How a small helical binder meets a basic, greasy groove

One glutamate stands out on this part of the target, because the charged side chains around it are lysines and arginines. A binder here meets mostly positive charge, with a single negative spot to respect, and between the charges lie greasy leucines and isoleucines. The target is an anti-sigma factor antagonist from Deferribacterales, a kind of protein that helps control sigma factors by binding the proteins that restrain them.

Target sequence: MAFNSENTEFGGKLFETLYPINELDSYNGEELKKYTVEVVSGIDAVIINFTKVSYLNSSGLRELIQILKLMKENNKSFFLTSVNKEIMKIFVSTNLNRLFSIHESNEDAMKSFA
Starting binder sequence: HASEEEREEYLRILEEILEILEKILEKVKSPLLKDFYEMIYDYVDDAEGEEPNVPFFKELKGVVLQAYEENYQ

Co-folded model of the target and the binder:
Amino acid sequence: MAFNSENTEFGGKLFETLYPINELDSYNGEELKKYTVEVVSGIDAVIINFTKVSYLNSSGLRELIQILKLMKENNKSFFLTSVNKEIMKIFVSTNLNRLFSIHESNEDAMKSFA
Amino acid sequence: HASEEEREEYLRILEEILEILEKILEKVKSPLLKDFYEMIYDYVDDAEGEEPNVPFFKELKGVVLQAYEENYQ
Repeated sequence: MAFNSENTEFGGKLFETLYPINELDSYNGEELKKYTVEVVSGIDAVIINFTKVSYLNSSGLRELIQILKLMKENNKSFFLTSVNKEIMKIFVSTNLNRLFSIHESNEDAMKSFA
Repeated sequence: HASEEEREEYLRILEEILEILEKILEKVKSPLLKDFYEMIYDYVDDAEGEEPNVPFFKELKGVVLQAYEENYQ
């Protein structure tokens, strides 16, 4: 499944924002991870914007954890934004909302970083 | 390359996460938490082929332990 991406400069930092669509599972998550590997050296942070994401399963969650691990290993920041209520229940029930940096919007995430 | 000591600590941390999740699953029926448990179990199964990441999984353990203490104890 294809996703849109954009590069944004905010506060002197470069952000790559990824917009997955519909379901975030092992396949879509692997695509996001591969893209992140390709861009990580050229940016300061990655944002995954959940505006168009309606569903997250455990396989998608595993991929998000792998992306977080990758970003931490490269000393880069990683944010999730615009997570809907049903998906937020997943993060809260696992307490992973404390492991991931989750913000209401891309702007909020970028302001927290700067 | 990871030392044997580092790999042993990695495995110990993963197993501790599983123990905490088991305690939570004794108190609640949650397909999501069961899937999360099985995800961590897969890391244990893959430990020989994966580079240990002790700092990351220590942080994850802290998050899971806090969930247990605050919400399920």

The glutamate is the target's Glu73. Its charged neighbours are Arg62, Lys69, Lys72 and Arg98, and the greasy surface includes Leu61, Ile65, Leu68, Leu96 and Leu99. The binder is a minibinder that lays its second and third helices, and the loop between them, on this surface. All the structures and all the outcomes below are computed by a prediction model; nothing has been measured in a lab. Each step makes one swap in the best design so far, called the current lead, which at first is the starting design.

Does the variant with asparagine in place of Glu70, on the binder's third helix, bind the target more tightly than the current lead does? No, it is predicted to bind less tightly, so the lead stays as it is. Glu70 forms a salt bridge with the target's Arg98, while Asn70 makes no steady contact. Nearby, the binder's Leu33 loses Thr94, and Val63 loses Arg98 and Leu99. The likely reason is charge: neutral asparagine cannot pair with an arginine as glutamate does.

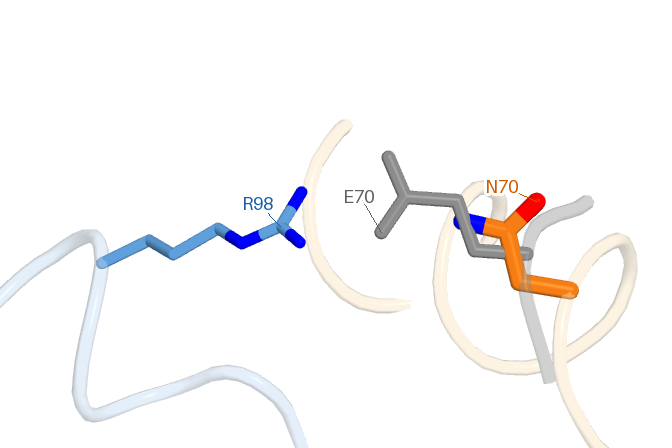
Asparagine in place of Glu70, with the old side chain in gray, the new one in orange and the target's Arg98 in blue. In every panel, a dashed line is a polar contact in that particular model; the description keeps to bonds found in a majority of the models.

Consider leucine in place of Ala67, also on the third helix: better binder, worse binder, or equivalent? A far better binder, by prediction, and it becomes the current lead. Ala67 touches only the target's Asn95. Leu67 keeps that contact and adds Thr94. A larger nonpolar side chain probably covers surface that alanine is too short to reach.

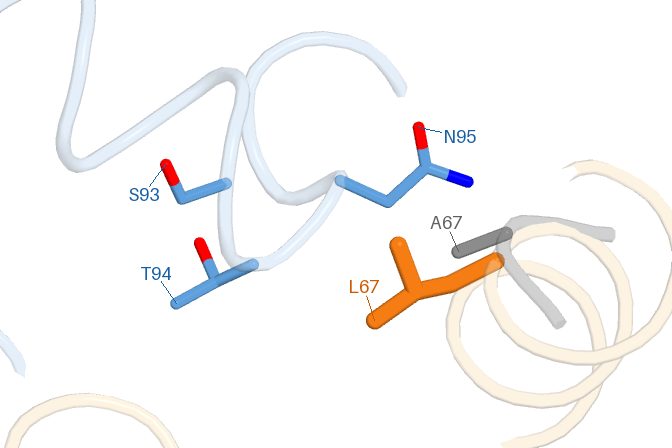
Leucine in place of Ala67, near the target's Ser93, Thr94 and Asn95.

What happens to binding when glutamate takes the place of Asp35, on the second helix? It likely stays about where it is, and the lead is kept. Asp35 only grazes the target's Ser58, and Glu35 does no more. Both side chains are negative and differ little in length, which fits the small effect.

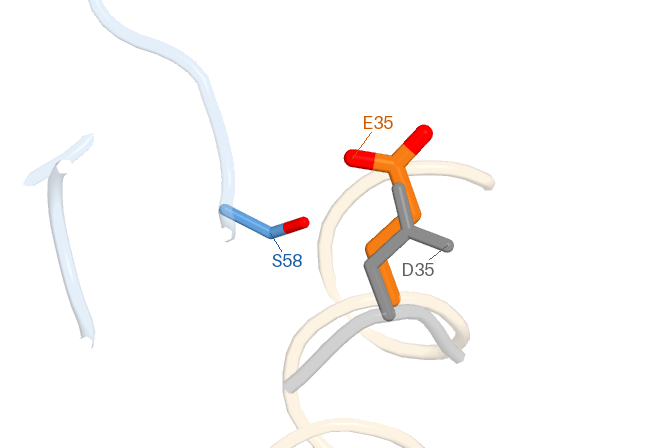
Glutamate in place of Asp35, near the target's Ser58.

What does tyrosine in place of the same Asp35 do to the binding of the binder? It is predicted to impair it, so aspartate stays. This happens even though Tyr35 gains contacts, resting on the target's Ser58, Ser59 and Arg62 and hydrogen-bonding to Ser59. The contacts do not explain the loss, and they are a reminder that more touching need not mean better predicted binding.

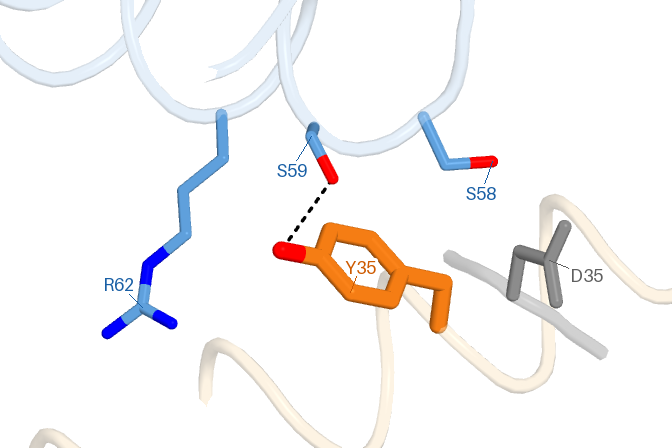
Tyrosine in place of Asp35, near the target's Ser58, Ser59 and Arg62.

What is the net effect on binding when the current lead takes tryptophan in place of Glu70? A large net loss, according to the model, and the swap is dropped. The salt bridge to the target's Arg98 goes, Trp70 finds no steady contact of its own, and the binder's Val63 loses its touch on Arg98. As with asparagine, the missing negative charge is the likely cause; tryptophan's bulk does not make up for it.

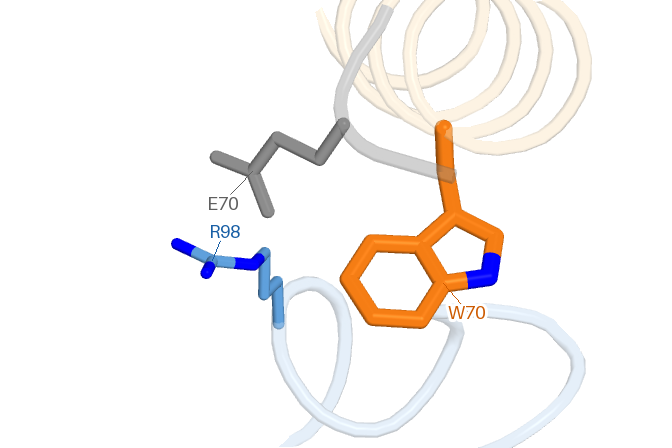
Tryptophan in place of Glu70, near the target's Arg98.

Does the variant with aspartate in place of Asn53, in the loop between the helices, bind more tightly than the current lead? Yes, more tightly, the model predicts, and it becomes the current lead. Asn53 rests on the target's Lys69 and hydrogen-bonds to Glu73. Asp53 forms a salt bridge with Lys69 instead, though it now sits near the like charge of Glu73. Elsewhere, the binder's Tyr43 picks up a hydrogen bond to the target's Gln66. The attraction to lysine probably outweighs the repulsion from glutamate.

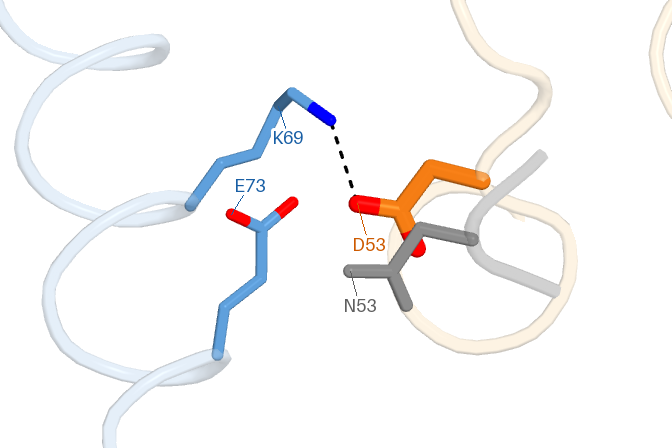
Aspartate in place of Asn53, near the target's Lys69 and Glu73.

Now take valine in place of Leu67: better binder, worse binder, or equivalent? A far worse binder, by prediction, so leucine stays. Val67 still touches the target's Asn95 but loses Thr94. Further off, Leu33 loses Thr94, Glu59 loses its salt bridge with Lys72 and Val63 loses Arg98, while Asp53 now packs against Lys69 and Leu60 against Leu99. Valine is nonpolar too, so its shorter reach is the likelier fault.

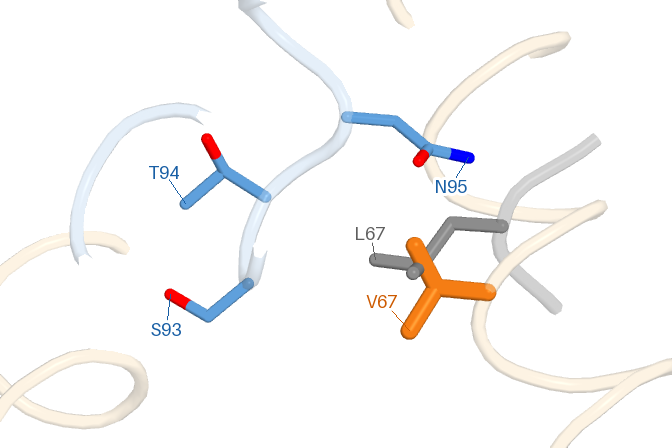
Valine in place of Leu67, near the target's Ser93, Thr94 and Asn95.

What happens to binding with asparagine in place of Leu67? It likely stays about the same, and the lead does not change. Asn67 gives up the target's Thr94, keeps Asn95 and hydrogen-bonds to the backbone of Ser93. Met39 gains Leu61, and Val63 loses Leu99. The new hydrogen bond may pay for the lost greasy contact.

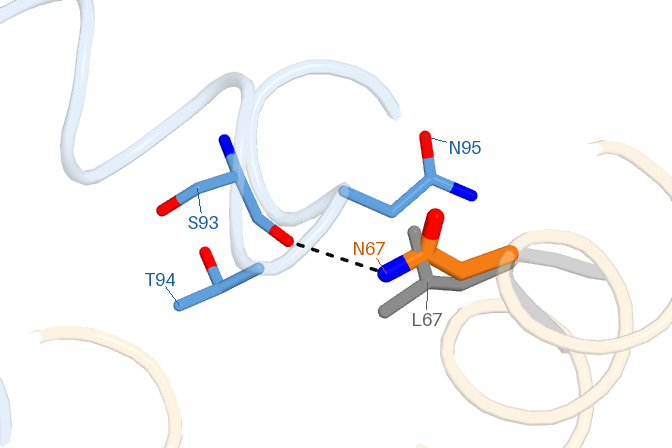
Asparagine in place of Leu67, near the target's Ser93, Thr94 and Asn95.

What does glutamate in place of Asp45, on the second helix, do to binding? It is predicted to leave it about unchanged, and the lead stays. Neither side chain has a steady contact with the target, and the negative charge is kept. The one difference is that Val63 loses the target's Leu99.

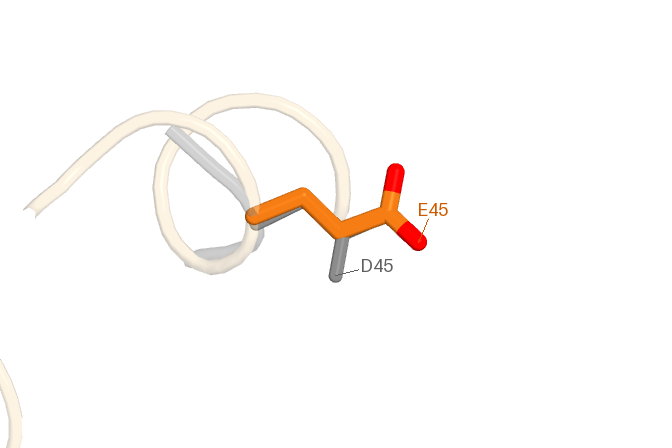
Glutamate in place of Asp45, with no target residue close enough to be drawn.

What is the net effect on binding when the current lead takes phenylalanine in place of Tyr43, on the second helix? Almost none, in the model's estimate, so tyrosine stays. Tyr43 rests on the target's Arg62 and Gln66 and hydrogen-bonds to Gln66. Phe43 loses that bond but adds Ile65. Leu32 also gains Ser93, and Asp53 packs against Lys69 without its salt bridge. Greasy contact with Ile65 may offset the lost hydrogen bond.

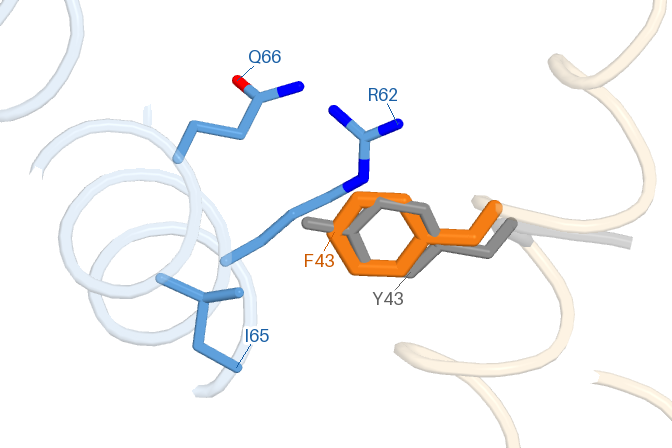
Phenylalanine in place of Tyr43, near the target's Arg62, Ile65 and Gln66.

Does the variant with tyrosine in place of Phe36, on the second helix, bind more tightly than the current lead? No, about as tightly, the model predicts, and the lead is kept. Phe36 lies against the target's Thr94 and Leu96. Tyr36 does the same and adds a hydrogen bond to the backbone of Thr94. Leu32 gains Thr94, Asp35 gains Ser58 and Met39 gains Leu61. The aromatic ring is retained, which may be what matters most.

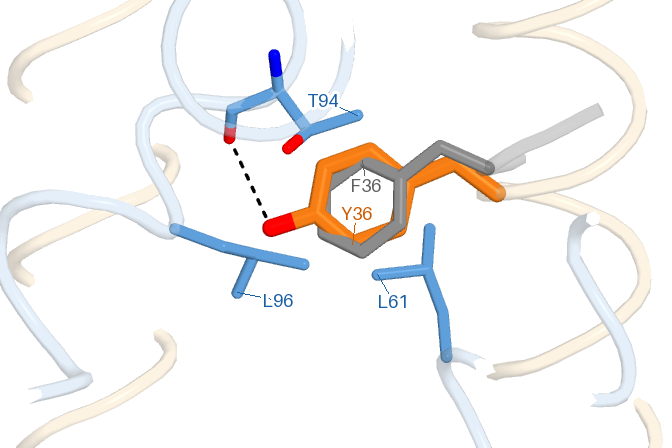
Tyrosine in place of Phe36, near the target's Leu61, Thr94 and Leu96.

And tyrosine in place of Leu67: better binder, worse binder, or equivalent? A far worse binder, by prediction, and leucine stays. Tyr67 hydrogen-bonds to the backbone of the target's Ser93 and touches Ser93 and Asn95, but loses Thr94. Leu32 gains Ser93 and Met39 gains Leu61. Asparagine made the same hydrogen bond at no predicted cost, so the contacts do not explain this drop; tyrosine's size may be the trouble.

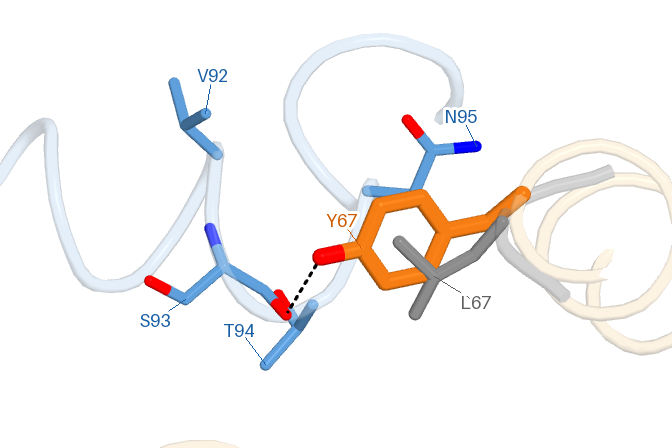
Tyrosine in place of Leu67, near the target's Val92, Ser93, Thr94 and Asn95.

What happens to binding with alanine in place of Leu33, on the second helix? It likely goes down a great deal, so the swap is set aside. Leu33 packs against the target's Thr94, and Ala33 reaches nothing steadily. Tyr43 loses its hydrogen bond to the target's Gln66, and Val63 loses Arg98 and Leu99, while Asp35 gains Ser58. Alanine is probably too small to fill leucine's place.

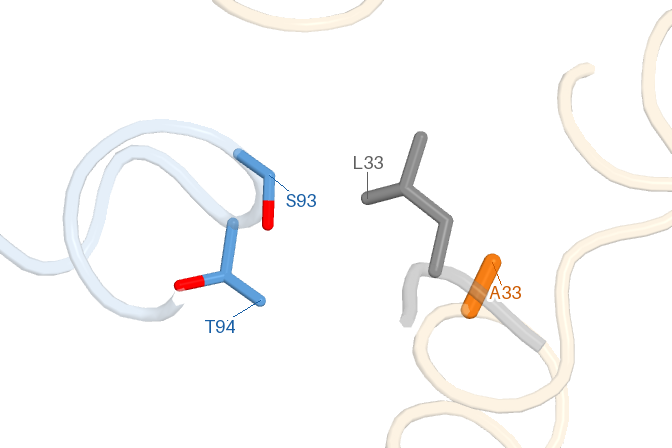
Alanine in place of Leu33, near the target's Ser93 and Thr94.

What does aspartate in place of Phe56, at the third helix, do to binding? It is predicted to impair it severely, and phenylalanine stays. Phe56 covers the target's Ile65 and Leu68 and lies along Lys69 and Lys72. For the variant, the model cannot place the binder reliably, so no new contacts can be read. A small charged side chain is likely a poor substitute for an aromatic ring against greasy surface, even with lysines close by.

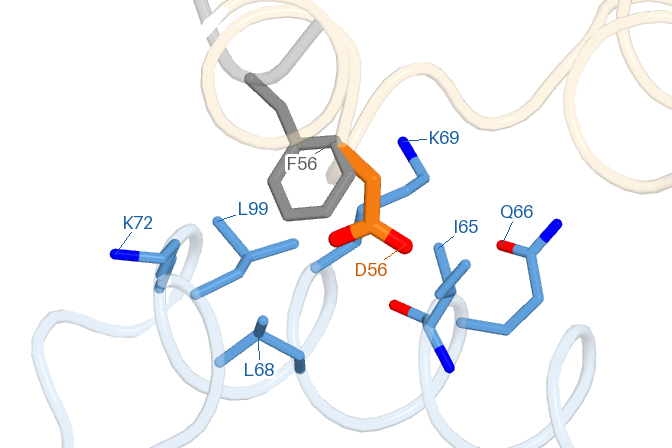
Aspartate in place of Phe56, laid onto the earlier design's pose, near the target's Ile65, Gln66, Leu68, Lys69, Lys72 and Leu99.

What is the net effect on binding when the current lead takes tryptophan in place of Phe36? A large net loss, by prediction, and the lead is unchanged. Trp36 still touches the target's Thr94 and Leu96. Leu32 gains Thr94, Asp35 gains Ser58 and Asp42 gains a salt bridge with Arg62, while Tyr43 loses its hydrogen bond to Gln66. These contacts do not account for so large a drop, though the ring's extra bulk may be hard to fit.

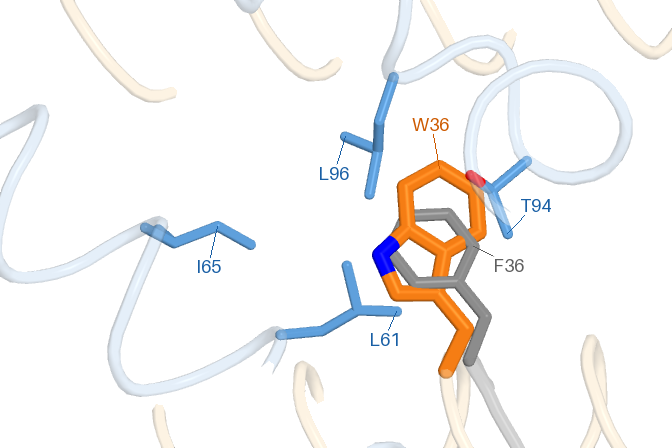
Tryptophan in place of Phe36, near the target's Leu61, Ile65, Thr94 and Leu96.

Does the variant with leucine in place of Phe36 bind more tightly than the current lead? No, far less tightly, the model predicts, so phenylalanine stays. Leu36 loses the target's Thr94 and Leu96 and merely brushes Ile65. Tyr43 loses Arg62 and its hydrogen bond to Gln66, and Asp46 loses a salt bridge with Arg62. Leu32 gains Thr94, and Asp35 gains contact and a hydrogen bond with Ser58. Leucine is greasy but lacks the broad ring, which probably costs it the contact.

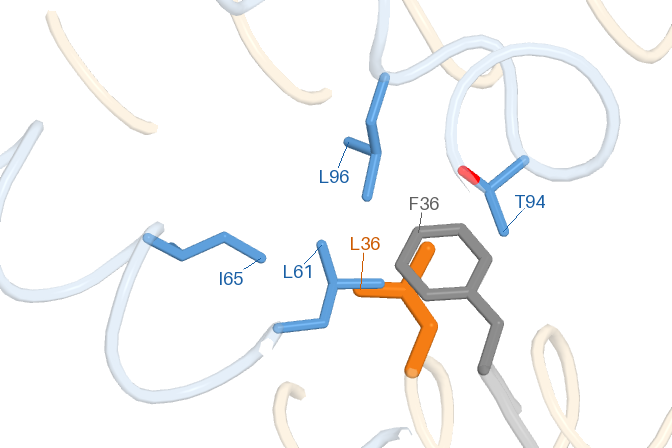
Leucine in place of Phe36, near the target's Leu61, Ile65, Thr94 and Leu96.

Next, lysine in place of Asp53: better binder, worse binder, or equivalent? A far worse binder, by prediction, and aspartate stays. The salt bridge with the target's Lys69 disappears; Lys53 rests against Lys69 and Glu73 instead, and Tyr43 loses its hydrogen bond to Gln66. Two positive charges side by side likely repel, and closeness to Glu73 does not seem to make up for it.

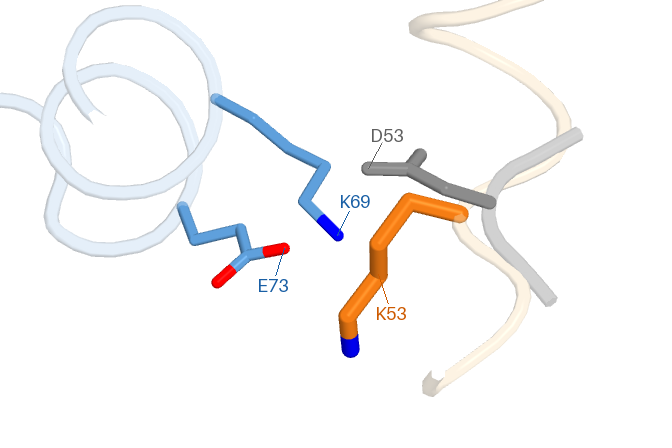
Lysine in place of Asp53, near the target's Lys69 and Glu73.

What happens to binding with arginine in place of the binder's own Gln66, on the third helix? It likely stays about the same, and glutamine is kept. Both side chains lie against the target's Arg98. Arginine brings a like charge close to it, which should be unfavourable, yet the model shows no clear penalty, and the contacts do not say why.

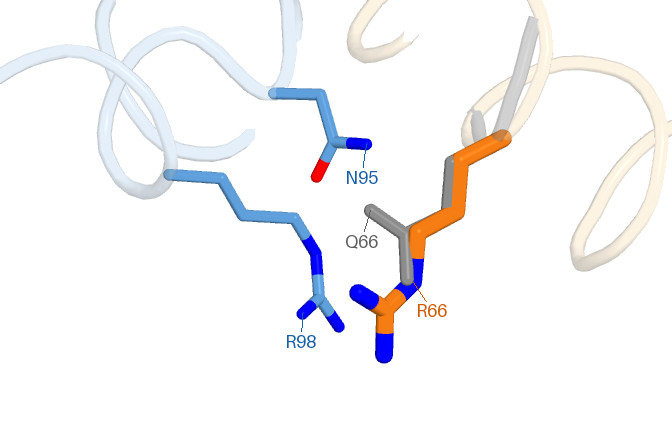
Arginine in place of the binder's Gln66, near the target's Asn95 and Arg98.

What does isoleucine in place of Tyr43 do to binding? It is predicted to enhance it, and this variant becomes the current lead. Ile43 keeps the target's Arg62, gives up Gln66 along with its hydrogen bond, and gains Ile65. The neighbours shift too: Leu33 trades Thr94 for Ser93, Phe36 gains Asn57 and Ser58 but loses Leu96, and Leu32 loses Ile90. A greasy side chain probably suits Ile65, though phenylalanine also reached it without a predicted gain, so the shape of the side chain or the shifts around it may matter as well.

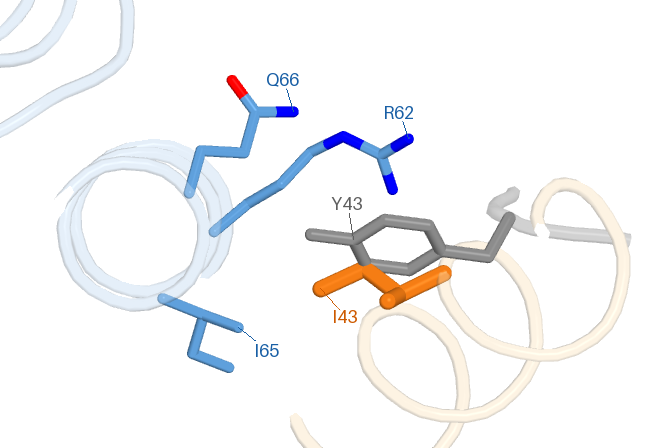
Isoleucine in place of Tyr43, near the target's Arg62, Ile65 and Gln66.

That variant is the best design overall. It carries leucine at 67, aspartate at 53 and isoleucine at 43, and it is predicted to bind far better than the starting design.

Final binder sequence: HASEEEREEYLRILEEILEILEKILEKVKSPLLKDFYEMIYDIVDDAEGEEPDVPFFKELKGVVLQLYEENYQ

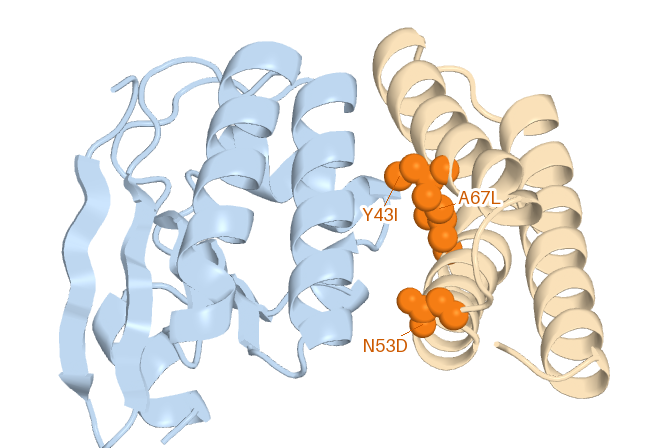
The whole final complex, with the target in pale blue, the binder in pale orange and the side chains that differ from the start as orange spheres.

What does this target want from a binder? The predictions favor a greasy core from the second helix. Position 36 wants a phenylalanine or tyrosine ring, not the larger tryptophan or the ringless leucine. Position 33 wants leucine rather than alanine, and position 43 favors isoleucine over either aromatic tried. On the third helix, phenylalanine at 56 covers greasy surface and the lysines beside it, and aspartate there is best avoided. Position 67 favors leucine; asparagine is predicted to do as well, while alanine, valine and tyrosine fall well short.

Around that core, the predictions favor negative charge facing the target's lysines and arginines. Aspartate at 53 suits Lys69 despite Glu73 nearby, and lysine there is a poor choice. Glutamate at 70 is favored over asparagine and tryptophan, although its salt bridge with Arg98 is no longer among the steady contacts of the final model. Asp46 pairs with Arg62 and Glu59 with Lys72 in that model, but neither was swapped, so their worth is untested. Position 35 accepts either acid but not tyrosine, and position 45 accepts either acid. At 66, glutamine and arginine come out alike. Above all, extra contacts alone are a weak guide here: size and charge have to suit the spot as well.